# Antibody variants against the Smr domain of NEDD4-binding protein 2

The site on the Smr domain of human NEDD4-binding protein 2 poses a problem of mixed chemistry. Its mostly helical surface sets acidic and basic side chains among hydrophobic and small polar ones, so a binder has to cover nonpolar surface without stranding the charges beside it.

Target sequence: LDLHGLHVDEALEHLMRVLEKKTEEFKQNGGKPYLSVITGRGNHSQGGVARIKPAVIKYLISHSFRFSEIKPGCLKVMLK

Starting antibody Fv: VH: QVQLVQSGAEVKKPGASVKVSCKAFGYTFTRSYIHWVRQAPGQGLEWVGWITAKRGIINYAQKFQGRVTMTRDTSISTAYMELSRLRSDDTAVYYCARQPITQLLLDIWGQGTMVTVSS VL: DIQMTQSPSSVSASVGDRVTIACRASESIIDFLNWYQQRPGKAPQLLIYAASSLFSGVPSRFSGSGSGTDFTLTINSLQPEDFATYYCQQSFSLSDTFGGGTKLEIK

Predicted structure:
């Protein structure tokens, strides 16, 4: 799921919808137990600070998702 | 119209509990957080915590950990905050406020519920 | 917790004045800062979000600026209905803390 370059509200809307869909698919059929989320690094925003990555991380923690950063600007989010 | 409507004023003795309700109208309740914010007489706003409406995931301010319980009933679009072991410095107006799930702001506030704790 | 410090705690001004209110965060919150207005006896109302974005229906005489740790709310050409208390609030961390408030009084 690529969220980089979106407005924060758009990014969170897409994240929420895709997480909900993928969690349901995983519960019903198995498959890979995670979602890859591209947030961007934050080095290219105005003032040198990106808004997508902090907003996504806050959402994931607030909704009890486990995740890790697998490379700069990319999160591996565990489903369930 | 989108609004949050809270339960009425409460007068309690020290050591008692109070449960305040917050009913949502005019929007999809499960697409929101409900925050609780209190304001002692003549004082500023103090964040108490939030609950996610859909899943009931909670986060409490450390000061209230162990005394506050936040719940919700999605069938009636209502959030609740219960504060136990009340003391006089819990006297305040308690507000509920909506955070839309895709926003980082509190756009709709309830009218507030006065809770008075006196012996 | 991220501590939010507002200054001044109160200000006296006249209708038509320009007023600025400061808010400082104890660590960077990027631009994840909101401003609320609370009139006496009323619930707070959202004015500004994301440091500088005007909420729907808020008059254009209100503006916000800043990023990182230092933020300001500016009211141009103060109106009688603007005499209220103003609060900043960070939305960066999981614990959404408020500033102590700035009371704007008629001179």
């Amino acid at each position: 799921l690529d969220l980089h370059g979106l407005h924060v509200d758009e990014a969170l809307e897409h994240l929420m919808r895709v997480l909900e869909k993928k969690t349901e698919e995983f519960k019903q059929n198995g498959g890979k137990p995670y979602l890859s989320v591209i947030t961007g690094r934050g080095n290219h925003s105005q003032g040198g600070v990106a808004r997508i990555k902090p907003a996504v991380i806050k959402y994931l923690i607030s909704h009890s998702f486990r995740f890790s950063e697998i490379k700069p600007g990319c999160l591996k989010v565990m489903l369930k | 119209q989108v609004q949050l409507v809270q339960s009425g004023a409460e007068v309690k003795k020290p050591g008692a509990s109070v449960k305040v309700s917050c009913k949502a109208f005019g929007y999809t309740f499960t697409r929101s957080y409900i925050h609780w914010v209190r304001q002692a007489p003549g004082q500023g706003l103090e964040w108490v915590g939030w609950i996610t409406a859909k899943r009931g995931i909670i986060n409490y301010a450390q000061k209230f950990q162990g005394r506050v319980t936040m719940t919700r009933d999605t069938s009636i679009s209502t959030a609740y905050m219960e504060l136990s072991r009340l003391r006089s410095d819990d006297t305040a107006v308690y507000y509920c406020a909506r955070q839309p799930i895709t926003q980082l702001l509190l756009d709709i506030w309830g009218q507030g519920t006065m809770v008075t704790v006196s012996s | 917790d991220i501590q939010m410090t507002q200054s001044p705690s109160s200000v006296s001004a006249s209708v038509g004045d320009r007023v600025t209110i400061a808010c400082r965060a104890s660590e960077s919150i990027i631009d994840f800062l909101n401003w609320y207005q609370q009139r006496p006896g009323k619930a707070p109302q959202l004015l500004i979000y994301a440091a500088s974005s005007l909420f729907s229906g808020v008059p254009s005489r209100f503006s916000g600026s800043g990023s990182g740790t230092d933020f300001t709310l500016t009211i141009n050409s103060l109106q009688p209905e603007d005499f209220a208390t103003y609060y900043c609030q960070q939305s960066f961390s999981l614990s959404d803390t408020f500033g102590g408030g700035t009371k704007l009084e008629i001179k």

HC and LC mark the binder's heavy and light chains, and numbering is sequential along each chain. All structures and binding changes here come from computation on predicted interfaces, and none is measured. Each mutant is compared with the parent sequence, the best design up to that point.

## HC T52->N

HC T52, in CDR-H2, only grazes target S62 and H63. With asparagine here, predicted binding falls far below that of the parent sequence. The mutant has no reliable pose, and threonine's light contacts do not explain so large a loss. The change is dropped.

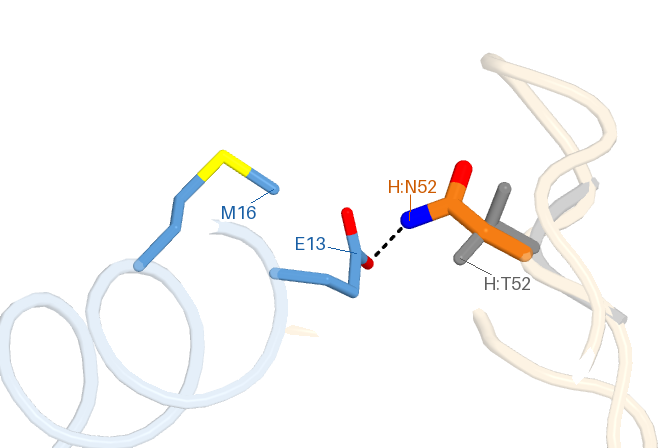
HC T52->N with target E13 and M16, the old binder laid onto the new pose (old side chain gray, new one orange, target residues blue). Dashes in these pictures mark polar contacts in a single prediction; a bond that most other predictions lack is treated as absent in the text.

## HC T52->N and LC F92->Y

The same change beside target S62 and H63 is paired with one in CDR-L3, where LC F92 rests on target P54. Together they severely compromise predicted affinity. The pose is again uncertain, so the added hydroxyl appears to offer no rescue, and the pair is discarded.

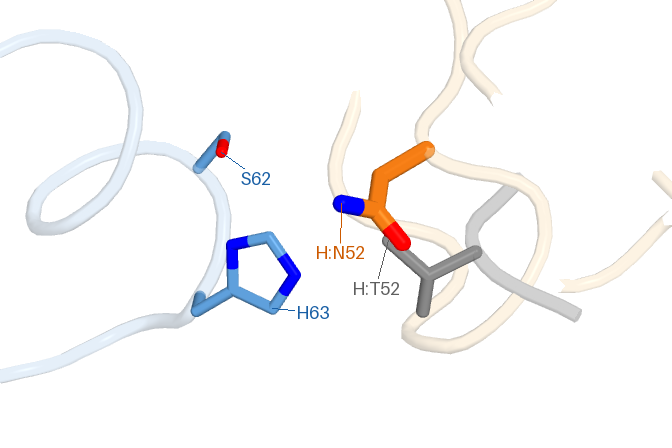
HC T52->N with target S62 and H63.

## HC R55->K

HC R55, in CDR-H2, hydrogen-bonds to the backbone of target H63. The computed call for lysine is greatly weakened binding, with no dependable pose. Lysine keeps the charge, which suggests that charge alone is insufficient and that arginine's broad, flat end contributes. The parent sequence stands.

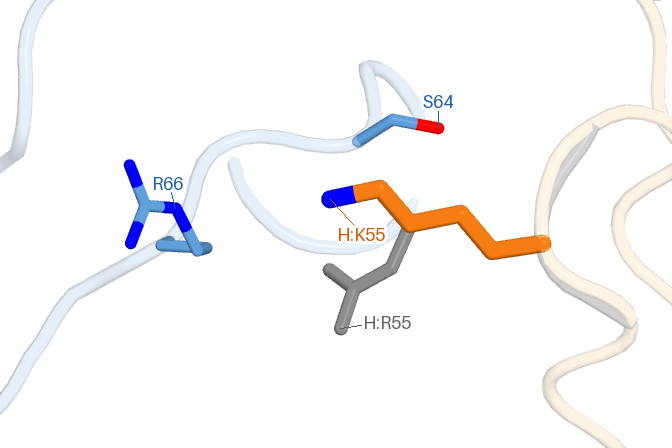
HC R55->K with target S64 and R66, the old binder laid onto the new pose.

## HC T102->E

HC T102, in CDR-H3, lies against target L12 and E13. The expected effect of glutamate on affinity is strongly detrimental. Its contacts cannot be assigned, but a longer, acidic side chain would plausibly crowd target L12 and repel target E13. Threonine stays.

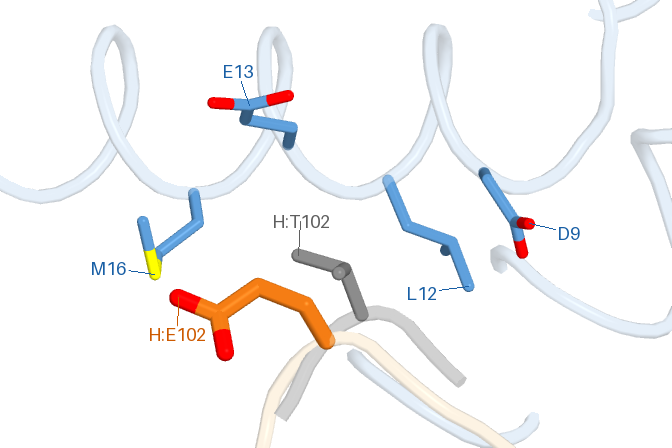
HC T102->E with target D9, L12, E13 and M16.

## LC L94->I

LC L94, in CDR-L3, sits against target I61 and S62. Isoleucine produces far looser predicted binding than the parent sequence, and the pose is unresolved. Both residues are hydrophobic and equal in size, so branching nearer the backbone probably spoils the fit. Leucine stays.

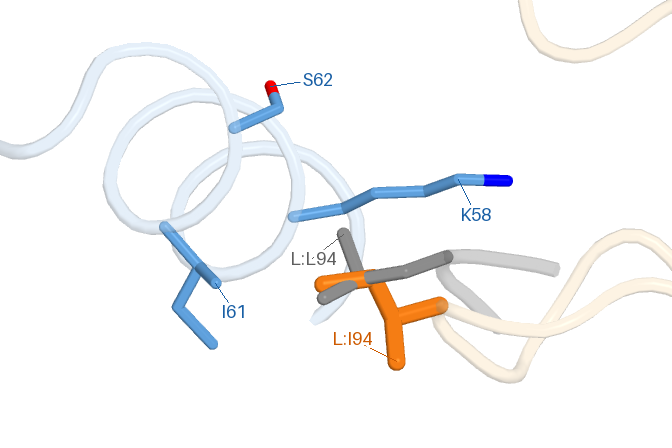
LC L94->I with target K58, I61 and S62.

## HC T52->N and HC Q103->R

HC T52 brushes target S62 and H63, while HC Q103, in CDR-H3, scarcely reaches target D9. Once both are changed, binding is expected to increase, and this mutant becomes the parent sequence.

HC R103 lies against target D9 in a salt bridge, and HC N52 hydrogen-bonds to the backbone of target S62. HC R31 moves its salt bridge from target E13 to E20, HC T102 hydrogen-bonds to target E13, and HC I57 meets target S64. HC K54 loses its bridge to target E20, and HC R55 its bond to target H63.

Since HC T52->N alone fares badly, the arginine makes the difference in this background, probably by anchoring CDR-H3 to an acidic residue. Whether the asparagine also helps is unknown.

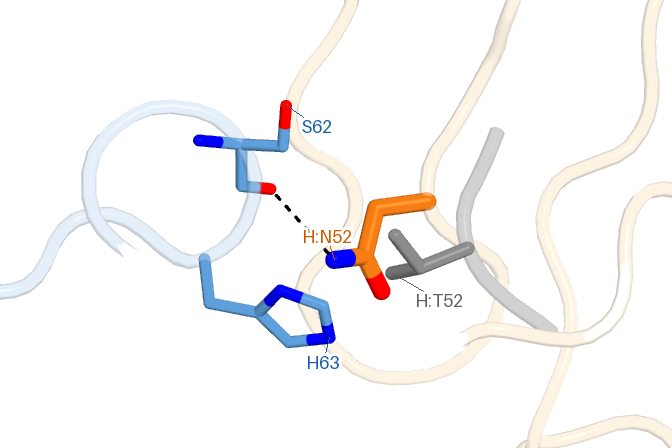
HC T52->N with target S62 and H63.

## LC F92->Y

LC F92 rests on target P54. With tyrosine introduced by itself, predicted affinity is conserved. The ring still covers the proline, and the hydroxyl seems to add nothing. HC R55 regains its bond to the backbone of target H63, while LC I30 leaves target R51. The change is not kept.

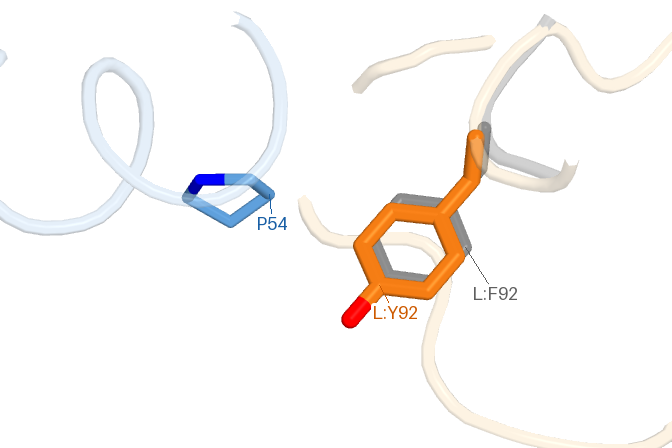
LC F92->Y with target P54.

## HC N52->Q

HC N52 hydrogen-bonds to the backbone of target S62. For glutamine, the computed call is essentially unchanged binding. The longer amide bonds to target H63 instead, HC R55 bonds to that residue's backbone, and HC I57 loses target S64. These exchanges apparently balance, and asparagine stays.

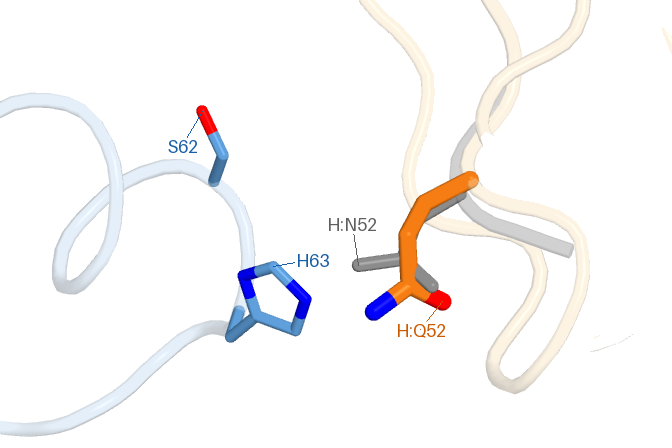
HC N52->Q with target S62 and H63.

## HC W50->K

HC W50, in CDR-H2, presses against target S62. The predicted effect of lysine on affinity is severely detrimental, and no trustworthy pose emerges. A flexible, charged chain probably cannot replace a rigid ring that may also support the neighboring loops. Tryptophan stays.

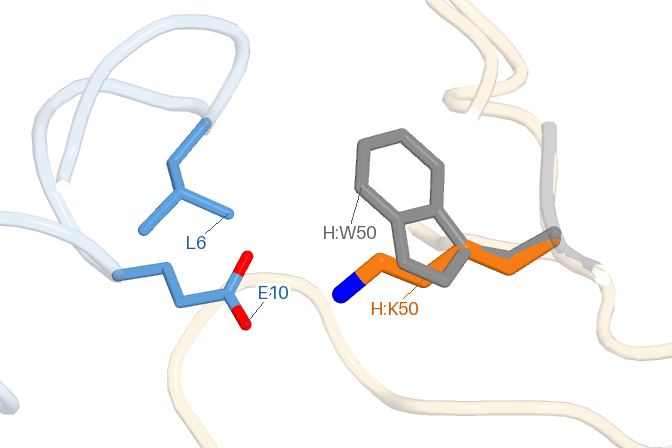
HC W50->K with target L6 and E10, the old binder laid onto the new pose.

## HC Y33->H

HC Y33, in CDR-H1, contacts target S62 and H63 and hydrogen-bonds to the latter. Histidine produces roughly equivalent modelled binding. It hydrogen-bonds to target S62, while HC R55 moves away from target K80 to engage F65 and the H63 backbone. These gains may offset the smaller ring. Tyrosine stays.

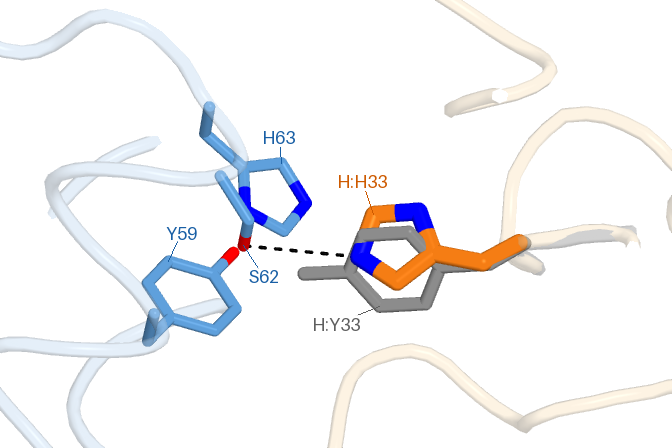
HC Y33->H with target Y59, S62 and H63.

## HC I101->F

HC I101, in CDR-H3, nestles against target M16 and H63. With phenylalanine in place, binding is expected to increase, and the change is carried forward. The ring has the same partners, while HC Y33 stops packing against target H63. A broad aromatic face likely fits methionine and histidine better than a branched chain does.

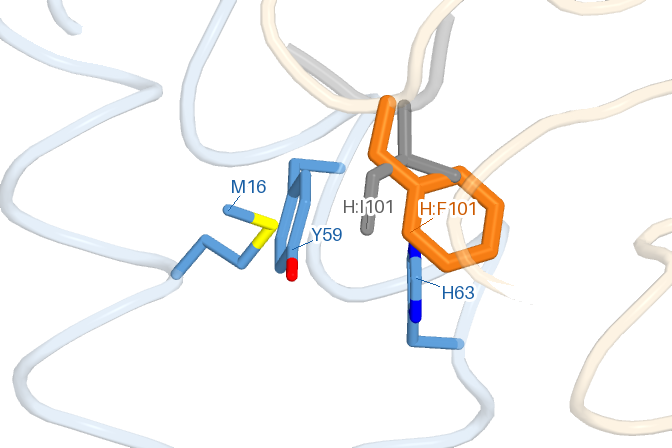
HC I101->F with target M16, Y59 and H63.

## HC R103->N

HC R103 lies against target D9 and pairs with its charge. Introducing asparagine sharply reduces predicted affinity and leaves no reliable pose. This short, neutral side chain cannot form the salt bridge, which supports reading that pair as an anchor. Arginine stays.

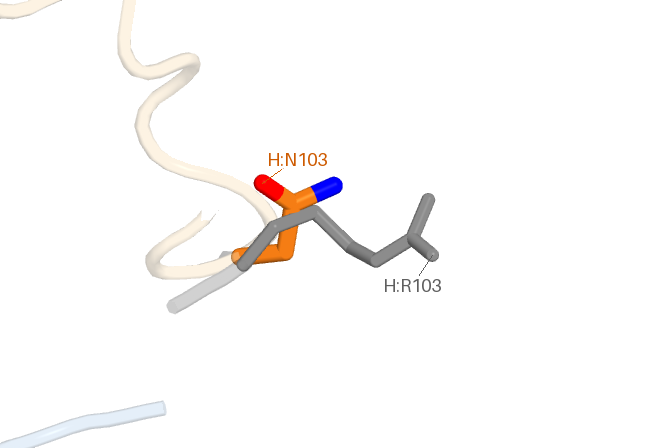
HC R103->N, with the old binder laid onto the new pose.

## HC R55->Y

In the current parent sequence, HC R55 bonds to the backbone of target H63 and touches target K80, which is also positive. The computed call for tyrosine is improved binding, so the change is kept.

The ring lies against target H63 and K80, and HC Y33 gains a hydrogen bond to target S62 and renewed packing with H63. Tyrosine probably relieves repulsion while keeping a flat contact surface, whereas lysine does neither.

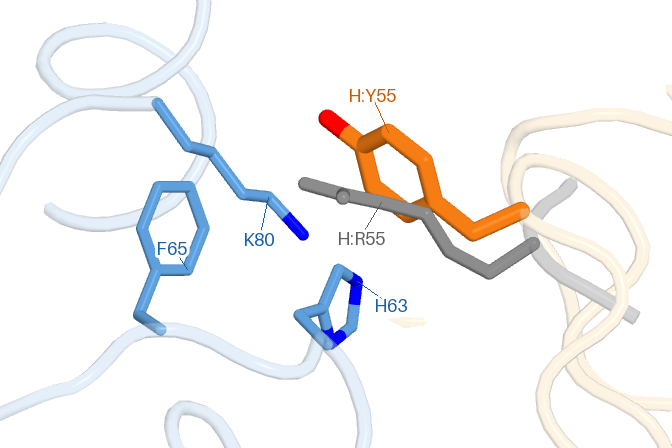
HC R55->Y with target H63, F65 and K80.

## HC Y33->H, repeated

HC Y33 now touches and hydrogen-bonds to both target S62 and H63. Histidine is expected to have no appreciable effect on affinity. It keeps only the packing with target S62. Elsewhere HC T102 bonds to target E13, LC I30 meets target R51, and HC K54 loses its bridge to target E20. Tyrosine's hydrogen bonds seem dispensable, but the parent sequence stands.

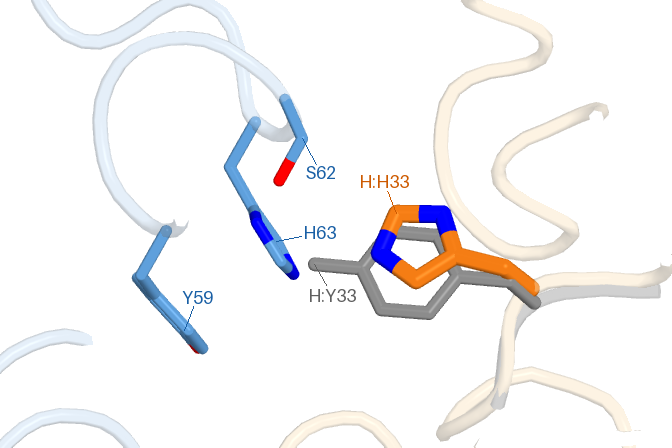
HC Y33->H with target Y59, S62 and H63.

## HC L104->Y

HC L104, in CDR-H3, leans on target K58. Tyrosine produces looser predicted binding than the parent sequence. It touches target L12, A55 and K58 and hydrogen-bonds to the backbones of A55 and Y59. However, LC D96 loses its salt bridge to target K58, and LC F92 leaves target P54. These losses likely outweigh the local gains, and leucine stays.

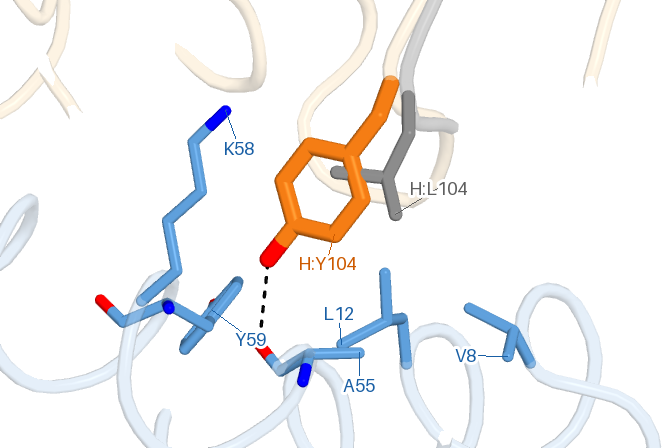
HC L104->Y with target V8, L12, A55, K58 and Y59.

## LC F32->V

LC F32, in CDR-L1, covers target R51 and A55. Once valine replaces it, binding is expected to decrease steeply. The pose is uncertain, but valine is probably too short to span that stretch of helix. Phenylalanine stays.

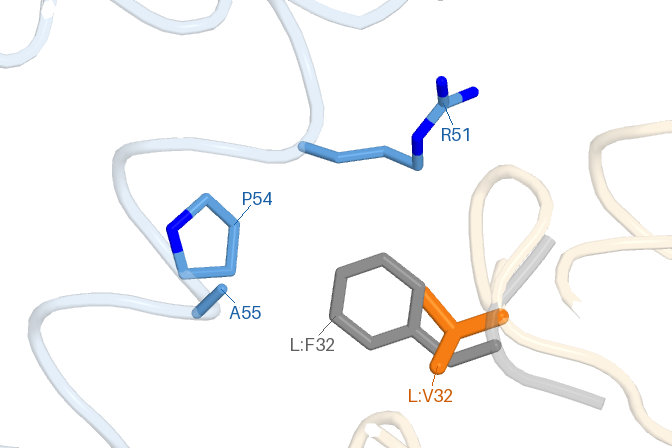
LC F32->V with target R51, P54 and A55.

## The resulting design

The best design carries HC T52->N, R55->Y, I101->F and Q103->R, with the LC unchanged. It is predicted to bind far better than the start, and its interface is modelled with confidence.

Final sequence: VH: QVQLVQSGAEVKKPGASVKVSCKAFGYTFTRSYIHWVRQAPGQGLEWVGWINAKYGIINYAQKFQGRVTMTRDTSISTAYMELSRLRSDDTAVYYCARQPFTRLLLDIWGQGTMVTVSS VL: DIQMTQSPSSVSASVGDRVTIACRASESIIDFLNWYQQRPGKAPQLLIYAASSLFSGVPSRFSGSGSGTDFTLTINSLQPEDFATYYCQQSFSLSDTFGGGTKLEIK

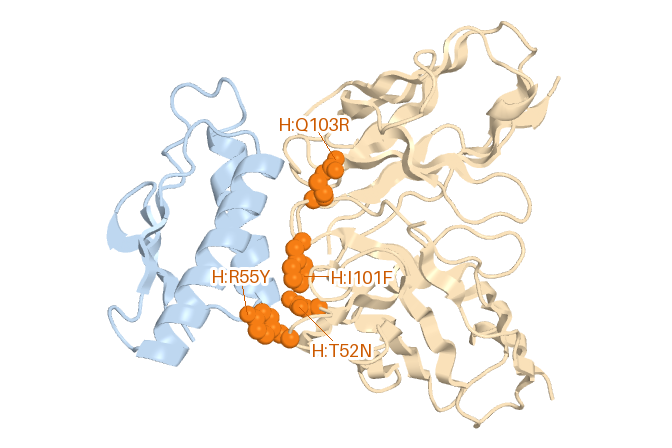
The whole final complex, with the target pale blue, the binder pale orange and side chains that differ from the start as orange spheres.

## What this target wants

The predictions favor positive charge facing the target's acidic helix, most clearly arginine at HC 103 opposite target D9. They also favor aromatic rings at HC 101 against target M16 and H63, HC 55 against target H63 and K80, HC 50 against target S62, and LC 32 against target R51 and A55. Leucine suits LC 94 and HC 104, and threonine suits HC 102. LC D31 and D96 pair with target R51 and K58 in the model, though neither is varied.

In the backgrounds carrying HC R103, there is room for either amide at HC 52, tyrosine or histidine at HC 33, and phenylalanine or tyrosine at LC 92. The predictions disfavor like charges near target E13 or K80, loss of the rings at HC 50 or LC 32, altered branching at LC 94, and bulk at HC 104 that costs the salt bridge to target K58.